Designing a minibinder against a halobacterial protein

The target is a twin-arginine translocation signal domain-containing protein from Halobacteria.

Target sequence: MMPSRRTFLRSGGIAAIGGLAGCLTDDTEPKAVIEHIRLENHRRETGYVFTVRILEEDEVLFEEIRELGAAGEGKAYADFESPLSSPGQYTIQVDVDGDSANVDTQSLISESKECLRLQFYLGASTLHHEHTSYGCE

Starting binder sequence: QSLLDYFVDRFSFFGGEGKLSIEKQAEILIEIMRKAKSRKEFEKLLRSSDIPALKKHVALFGSNYEVYAN

Predicted starting complex, target first:
């Protein structure tokens, strides 16, 4: 049945033009485990209201609001440990007083470093963020 | 809450890098903070440090300087 292999190859050529090749190269997408999000207010003059959201494909899966006091106070930070129970591909949004940060977890992780700790801090001029990624065990 | 405990937590949050203990790294950070006369000088000293965590998070620790160095 060798002629059927050549006919299949011709049909396979059309099926393999972009979709199949794309699917094969996309199998290595890691999924993030968000272990910890920390918020800090580094402004000493007043408190601010922080809003944290975690989204998957525009669906809000986690939302928390915290009023953080002026910097140097014991209530100038907040912690969210393991805010989601599942690995995934997430966007983390933090909003403070008209400033916002938007972080895609896929830009921060790799196959061997799927766990994330993130910090967002309101500095003198704007909202900043930093992260570390590591193997989950 | 002591300043040392705060910075130990800081380094622990990011997992700490290098060969020195997290406590020793926090002590060195505080020593540099006490030596520096401005945020600009503090950040310059951090960038010249041999401690990877200090060089990696200069902006964060510079922001902490504004809070705790007064």
């Amino acid at each position: 049945m060798m002629p059927s292999r050549r006919t299949f190859l011709r049909s396979g050529g059309i099926a393999a033009i972009g979709g199949l090749a794309g699917c094969l190269t996309d199998d290595t997408e890691p999924k993030a485990v968000i272990e910890h999000i920390r918020l800090e207010n580094h402004r000493r003059e007043t408190g601010y209201v922080f809003t944290v959201r975690i989204l998957e494909e525009d669906e809000v899966l986690f939302e928390e609001i915290r009023e953080l006091g002026a910097a140097g106070e014991g209530k100038a930070y907040a912690d969210f440990e393991s805010p989601l129970s599942s690995p995934g591909q997430y966007t983390i949004q933090v909003d403070v007083d008209g400033d916002s940060a938007n972080v895609d977890t896929q830009s921060l992780i790799s196959e061997s470093k799927e766990c994330l700790r993130l910090q967002f801090y309101l500095g003198a001029s704007t909202l900043h963020h930093e992260h570390t990624s590591y193997g989950c065990e | 809450q002591s300043l040392l405990d705060y910075f130990v937590d800081r380094f622990s949050f990011f997992g700490g890098e290098g060969k020195l203990s997290i406590e020793k790294q926090a002590e060195i950070l505080i020593e540099i903070m006490r030596k520096a006369k401005s945020r600009k000088e503090f950040e310059k000293l951090l960038r010249s440090s041999d401690i990877p965590a200090l060089k990696k998070h200069v902006a964060l620790f510079g922001s902490n300087y504004e809070v705790y160095a007064n």

All structures and binding effects here are model predictions, and experiments might show otherwise.

1. The starting binder serves as the reference and receives F14K and A59K. Its F14 rests against target E130, H131 and T132, while A59 only grazes target Y121 and E130. The pair is predicted to be severely damaging. No reliable bound arrangement emerges, perhaps because lysine cannot cover that target strand as a ring does.

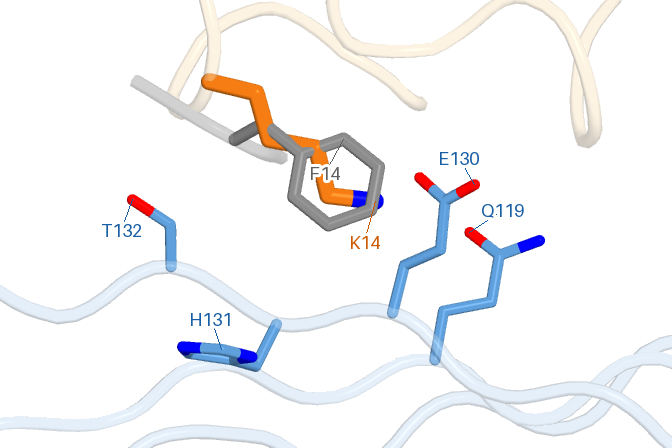
F14K overlaid on the reference pose near target E130, H131 and T132, with the old side chain gray, the new one orange and target residues blue. These views use one predicted model apiece and draw its polar contacts as dashes; only those that persist from model to model count as bonds in the text.

2. This design combines I22V, R47K and S63D. Only S63 has steady partners, hydrogen bonding to target H42 and touching target Y121. The design underperforms in silico. D63 keeps both partners, so the contacts do not explain the loss.

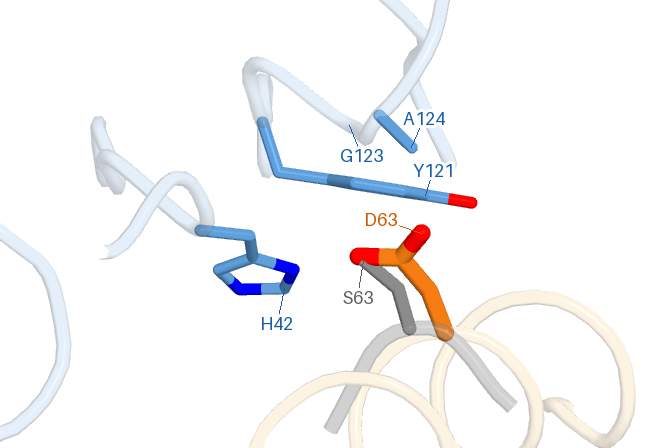
S63D beside target H42 and Y121.

3. S63D now accompanies V67I, whose original valine lies against target H42 and A71. The predicted loss is large. The binder cannot be placed with confidence; added charge, added bulk or both may fit poorly around target H42.

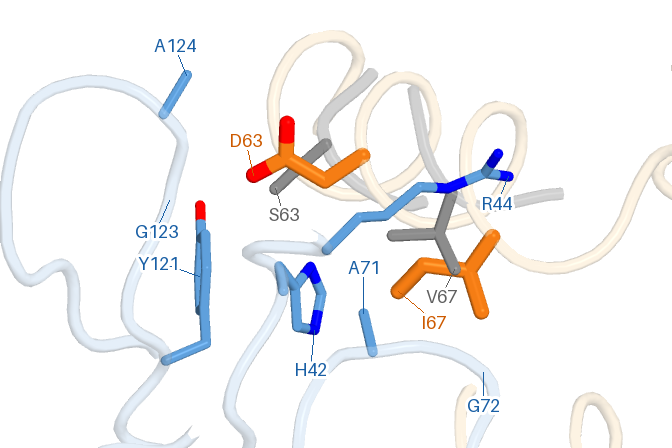
S63D and V67I near target H42, A71 and Y121.

4. A59Y and V67Y put tyrosines at the marginal A59 and at V67, the neighbor of target H42 and A71. They are predicted to be damaging. Y59 stays marginal, Y67 loses target H42, and binder L60 loses its backbone hydrogen bond to target Y121. The larger rings may displace their helix.

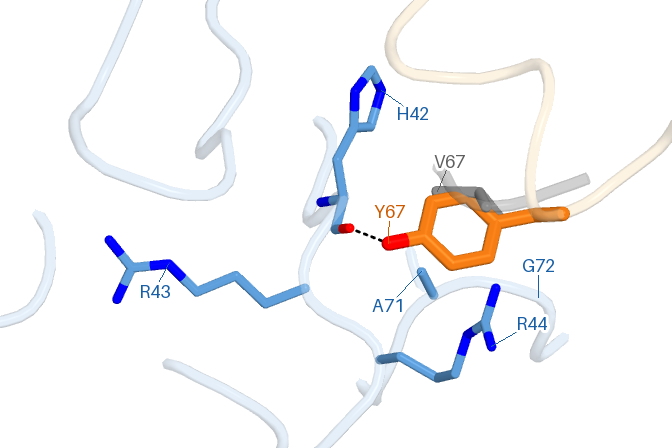
V67Y beside target H42 and A71.

5. R10N joins A59Y and V67L. Binder R10 forms a salt bridge with target E40 and a hydrogen bond with target Q119, but presses against the like-charged target R38. This design underperforms badly in silico. With no dependable pose, the blame cannot be divided among the edits.

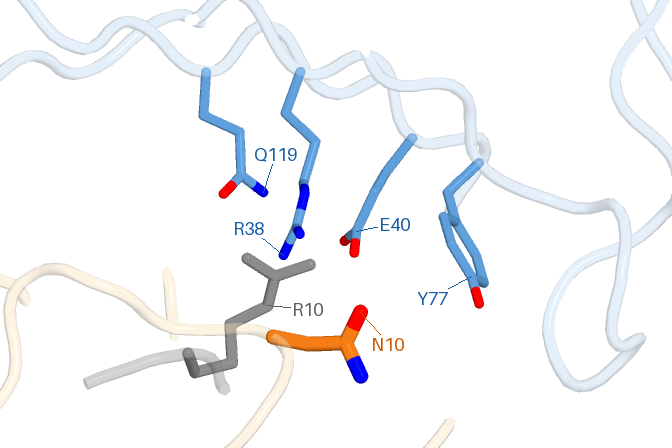
R10N overlaid on the reference pose near target R38, E40 and Q119.

6. The edits are Y6F, R10K and L60F. Binder Y6 and R10 both bond to target E40, and L60 lies against target Y121 and E130. The set is predicted to be tolerated, leaving the reference unchanged. F6 loses steady contact and K10 keeps only the salt bridge, while F60 spreads over target E40, H42, Q119 and Y121. Broader packing may offset the lost hydrogen bonds.

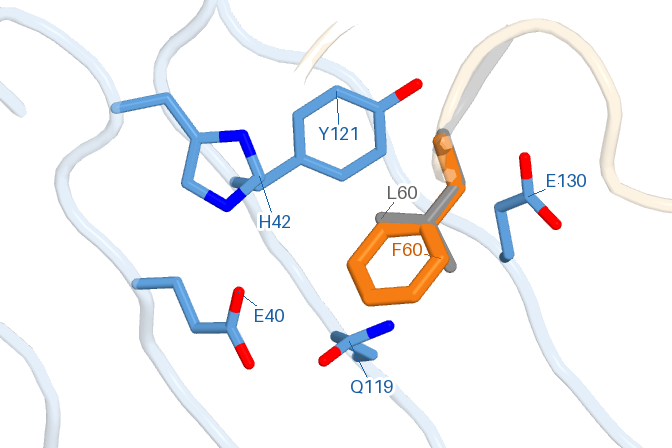
L60F among target E40, H42, Q119 and Y121.

7. F13I comes with N70A. Binder F13 nestles among target H36, R38 and R117 to Q119, whereas N70 merely brushes target R44. Predicted binding is about the same, and neither edit is kept. I13 retains target H36, R38 and a backbone hydrogen bond to R117. Some contacts disappear elsewhere, but binder Y6 reaches target Y77, possibly compensating.

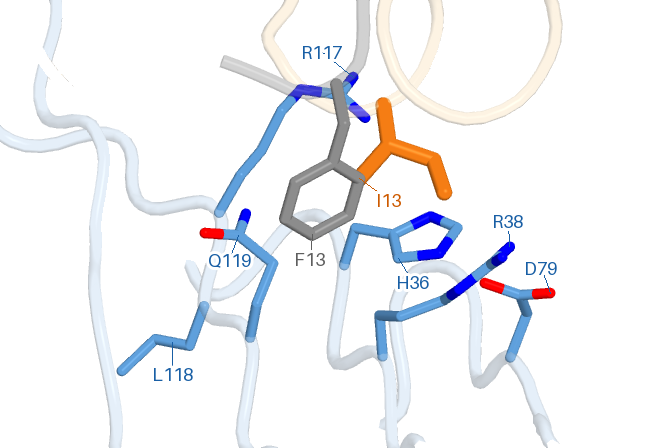
F13I beside target H36, R38 and R117.

8. F14T and N70W replace the ring lying over target E130 to T132 and the binder's loosely engaged last residue. A predicted loss follows. The pose is uncertain; threonine may be too small to stand in for the ring, though W70 could contribute.

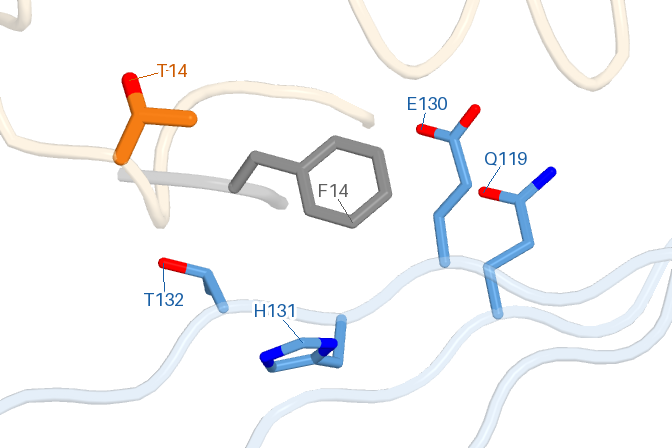
F14T overlaid on the reference pose near target E130, H131 and T132.

9. F13H and L60R alter the residues covering the patches around target R38 and Y121. They are predicted to be highly damaging. The model finds no convincing complex, plausibly because both sites prefer nonpolar side chains.

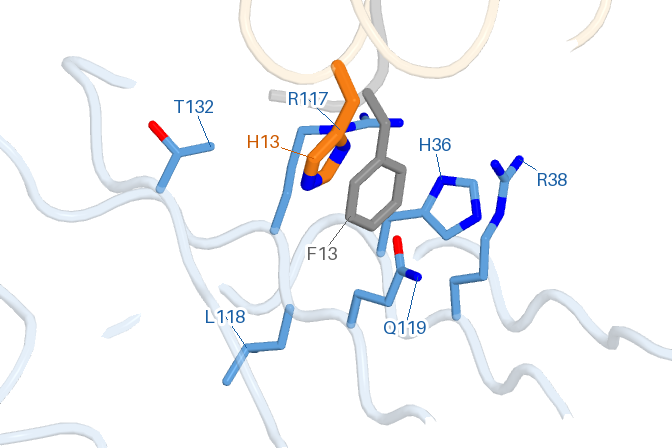
F13H overlaid on the reference pose near target H36, R38 and R117.

10. E66Y and Y68H change residues that only skim target R44 and G72, respectively. The design underperforms by a wide margin in silico. Its placement is unresolved, which such faint original contacts do not explain.

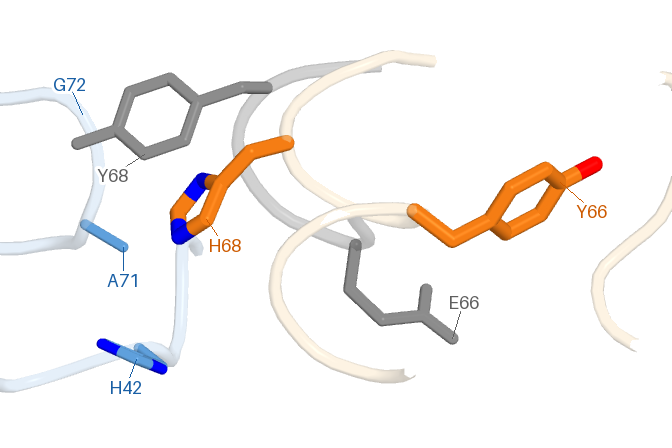
Y68H and E66Y overlaid on the reference pose near target H42, A71 and G72.

11. F13L is paired with V67A, changing the ring beside target R38 and the valine beside target H42. The result is a large predicted loss. No trustworthy pose remains, and shrinking both side chains may remove too much packing.

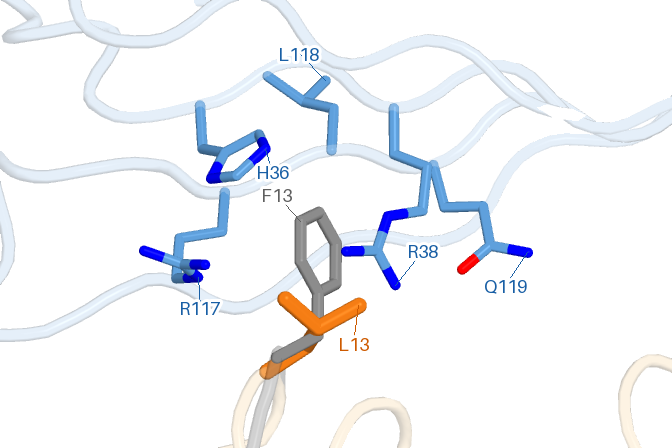
F13L overlaid on the reference pose near target H36, R38 and Q119.

12. E66M and N70M replace two residues at the fringe of target R44. The pair is predicted to be damaging. The binding mode becomes unclear, and the sparse original contacts offer no reason.

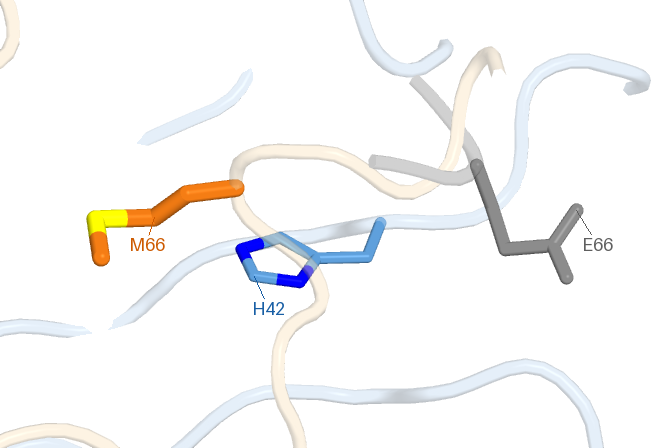
E66M overlaid on the reference pose near target H42.

13. L60K and Y68S change the leucine against target Y121 and E130 and the tyrosine just reaching target G72. In silico, the design underperforms heavily. It has no well-defined pose. Together with design 9, this suggests that position 60 dislikes positive charge, although neither design isolates that edit.

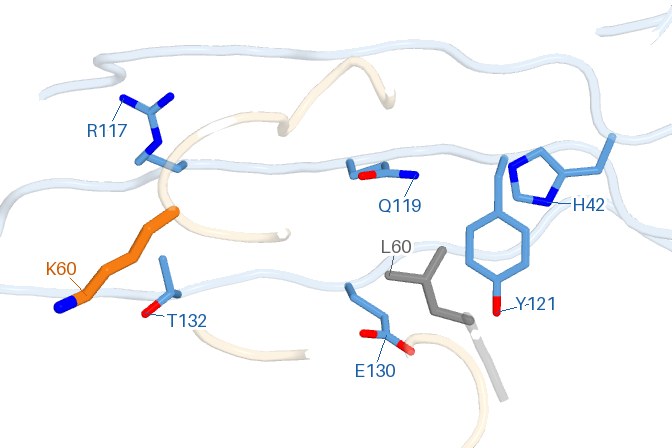
L60K overlaid on the reference pose near target Y121 and E130.

14. F13V and S63H replace the ring among target H36, R38 and R117 and the serine bonded to target H42. The predicted loss is severe. No reliable complex forms in the model; valine may underfill one site, or histidine crowd the other.

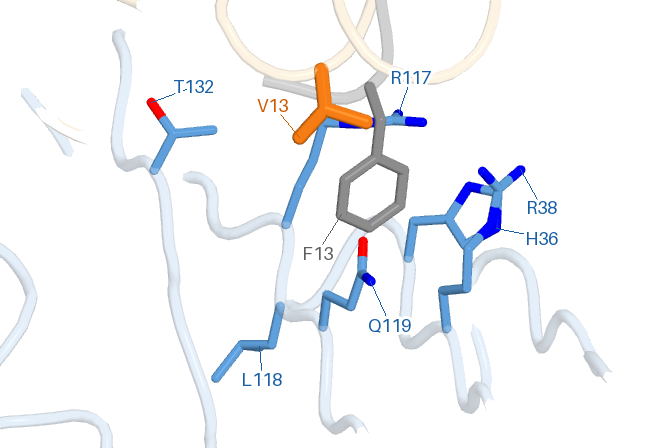
F13V overlaid on the reference pose near target H36, R38 and R117.

15. R10N is combined with N64L and E66D. Binder R10 contacts target R38, E40 and Q119; N64 hardly meets target E40 and H42, and E66 grazes target R44. The design outperforms in silico and becomes the reference. N10 hydrogen bonds to target E40 and Q119, L64 leans on target H42, and D66 has no steady partner. Binder F14 and Y68 also settle against target Q119 and G72, respectively. Relief of charge repulsion and added packing may both help. R10N also appears in design 5, so its companions evidently matter.

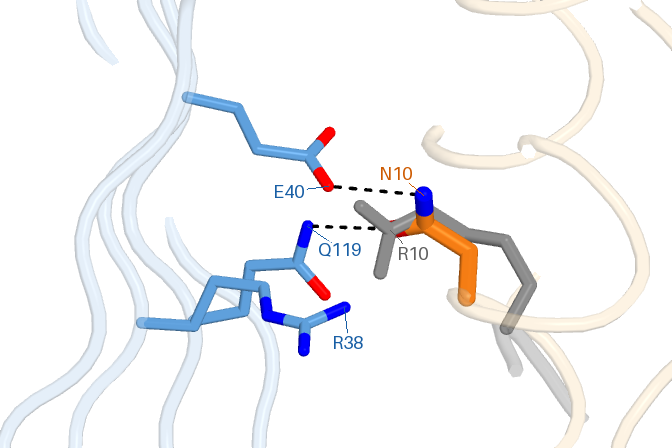
R10N beside target R38, E40 and Q119.

16. The new reference receives D9S and F14W. Binder D9 forms a salt bridge with target R38, and F14 covers target Q119 and E130 to T132. The pair is predicted to be advantageous and is carried forward. S9 hydrogen bonds to target R38, while W14 keeps the same neighbors, perhaps covering them more fully. Binder Y6 reaches target Y77 and binder L60 gains a backbone hydrogen bond to target E130, although N10 loses its bond to target Q119.

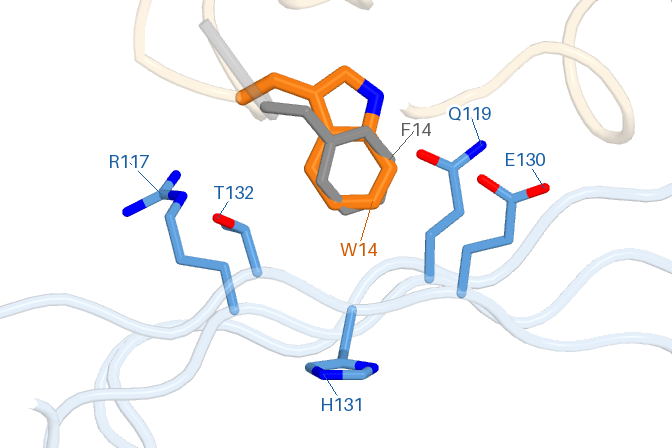
F14W beside target Q119, E130, H131 and T132.

17. S63D, V67E and Y68F come together. In this reference, S63 bonds to target H42, V67 contacts target H42, R44 and A71, and Y68 meets target G72. The set is predicted to be strongly damaging. D63 loses the hydrogen bond and E67 loses target A71, even as F68 broadens its contacts. Carboxylates, which are costly to strip of water, may suit this patch poorly.

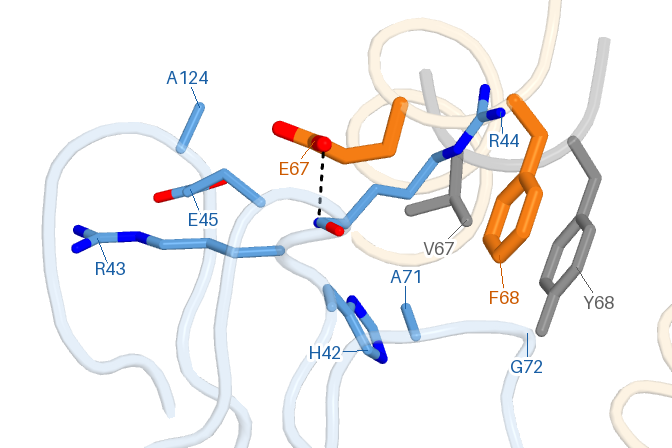
V67E and Y68F near target H42, R44, A71 and G72.

18. S9N and V67L change the serine bonded to target R38 and the valine against target H42, R44 and A71. A large predicted loss results. N9 loses the hydrogen bond; L67 keeps its partners, but binder Y68 no longer rests on target G72. Either the missing bond or leucine's different shape could be responsible.

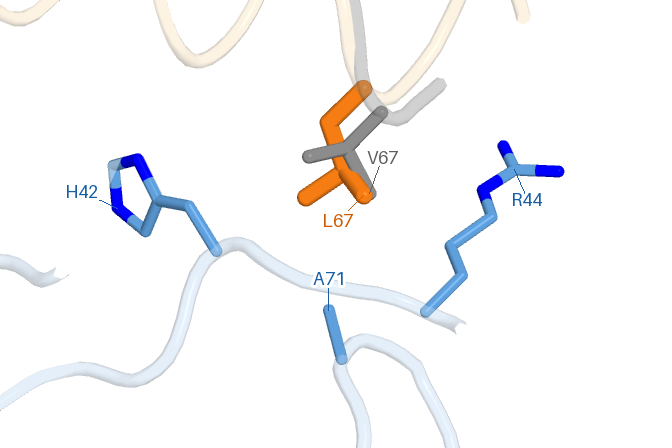
V67L beside target H42, R44 and A71.

19. N10Q is paired with G62A. Binder N10 hydrogen bonds to target E40, while G62 makes no lasting target contact. The predicted gain is large, and this design becomes the reference. Q10 bonds to both target E40 and Q119, probably thanks to its longer reach. A62 still has no steady partner but may stabilize its helix, so neither edit earns sole credit.

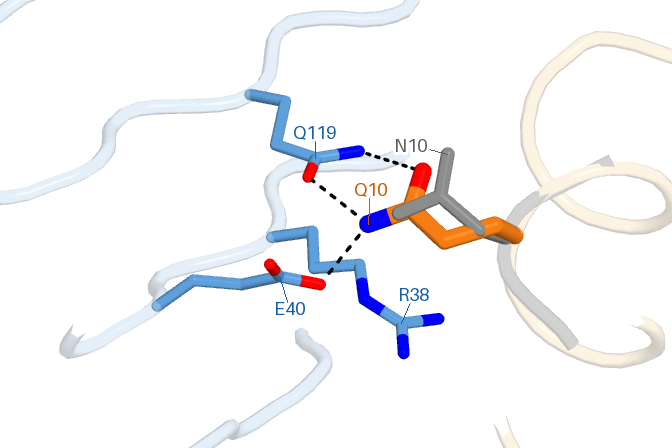
N10Q beside target R38, E40 and Q119.

Design 19 is the best overall, carrying D9S, R10Q, F14W, G62A, N64L and E66D. It far outperforms the starting binder in silico, and its interface is predicted with confidence.

Final sequence: QSLLDYFVSQFSFWGGEGKLSIEKQAEILIEIMRKAKSRKEFEKLLRSSDIPALKKHVALFASLYDVYAN

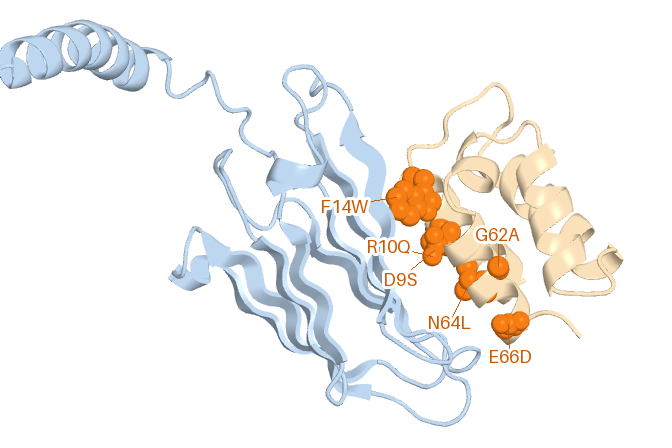
The final complex, with the target pale blue, the binder pale orange and side chains that differ from the start as orange spheres.

The predictions favor a binder that covers the target's strands with nonpolar side chains and meets its charges with neutral hydrogen bonding groups. Because the edits always come in combination, each positional preference is an inference.

On the binder's first helix, F13 fills the patch around target H36, R38 and R117, with isoleucine tolerated, and a large aromatic, W14, covers target Q119 and E130 to T132. Binder S9 bonds to target R38, Y6 to target E40, and Q10 to target E40 and Q119.

Toward the binder's other end, H57 bonds to target E130, and position 60 favors leucine or phenylalanine against target Y121. Around target H42, the favored set is a small polar S63 with nonpolar L64 and V67, possibly supported by A62. The predictions argue against lysine or threonine at 14, positive charge at 60, and aspartate or histidine at 63. They also counsel caution with histidine, leucine or valine at 13, and with replacing V67, since every design that does so underperforms in silico.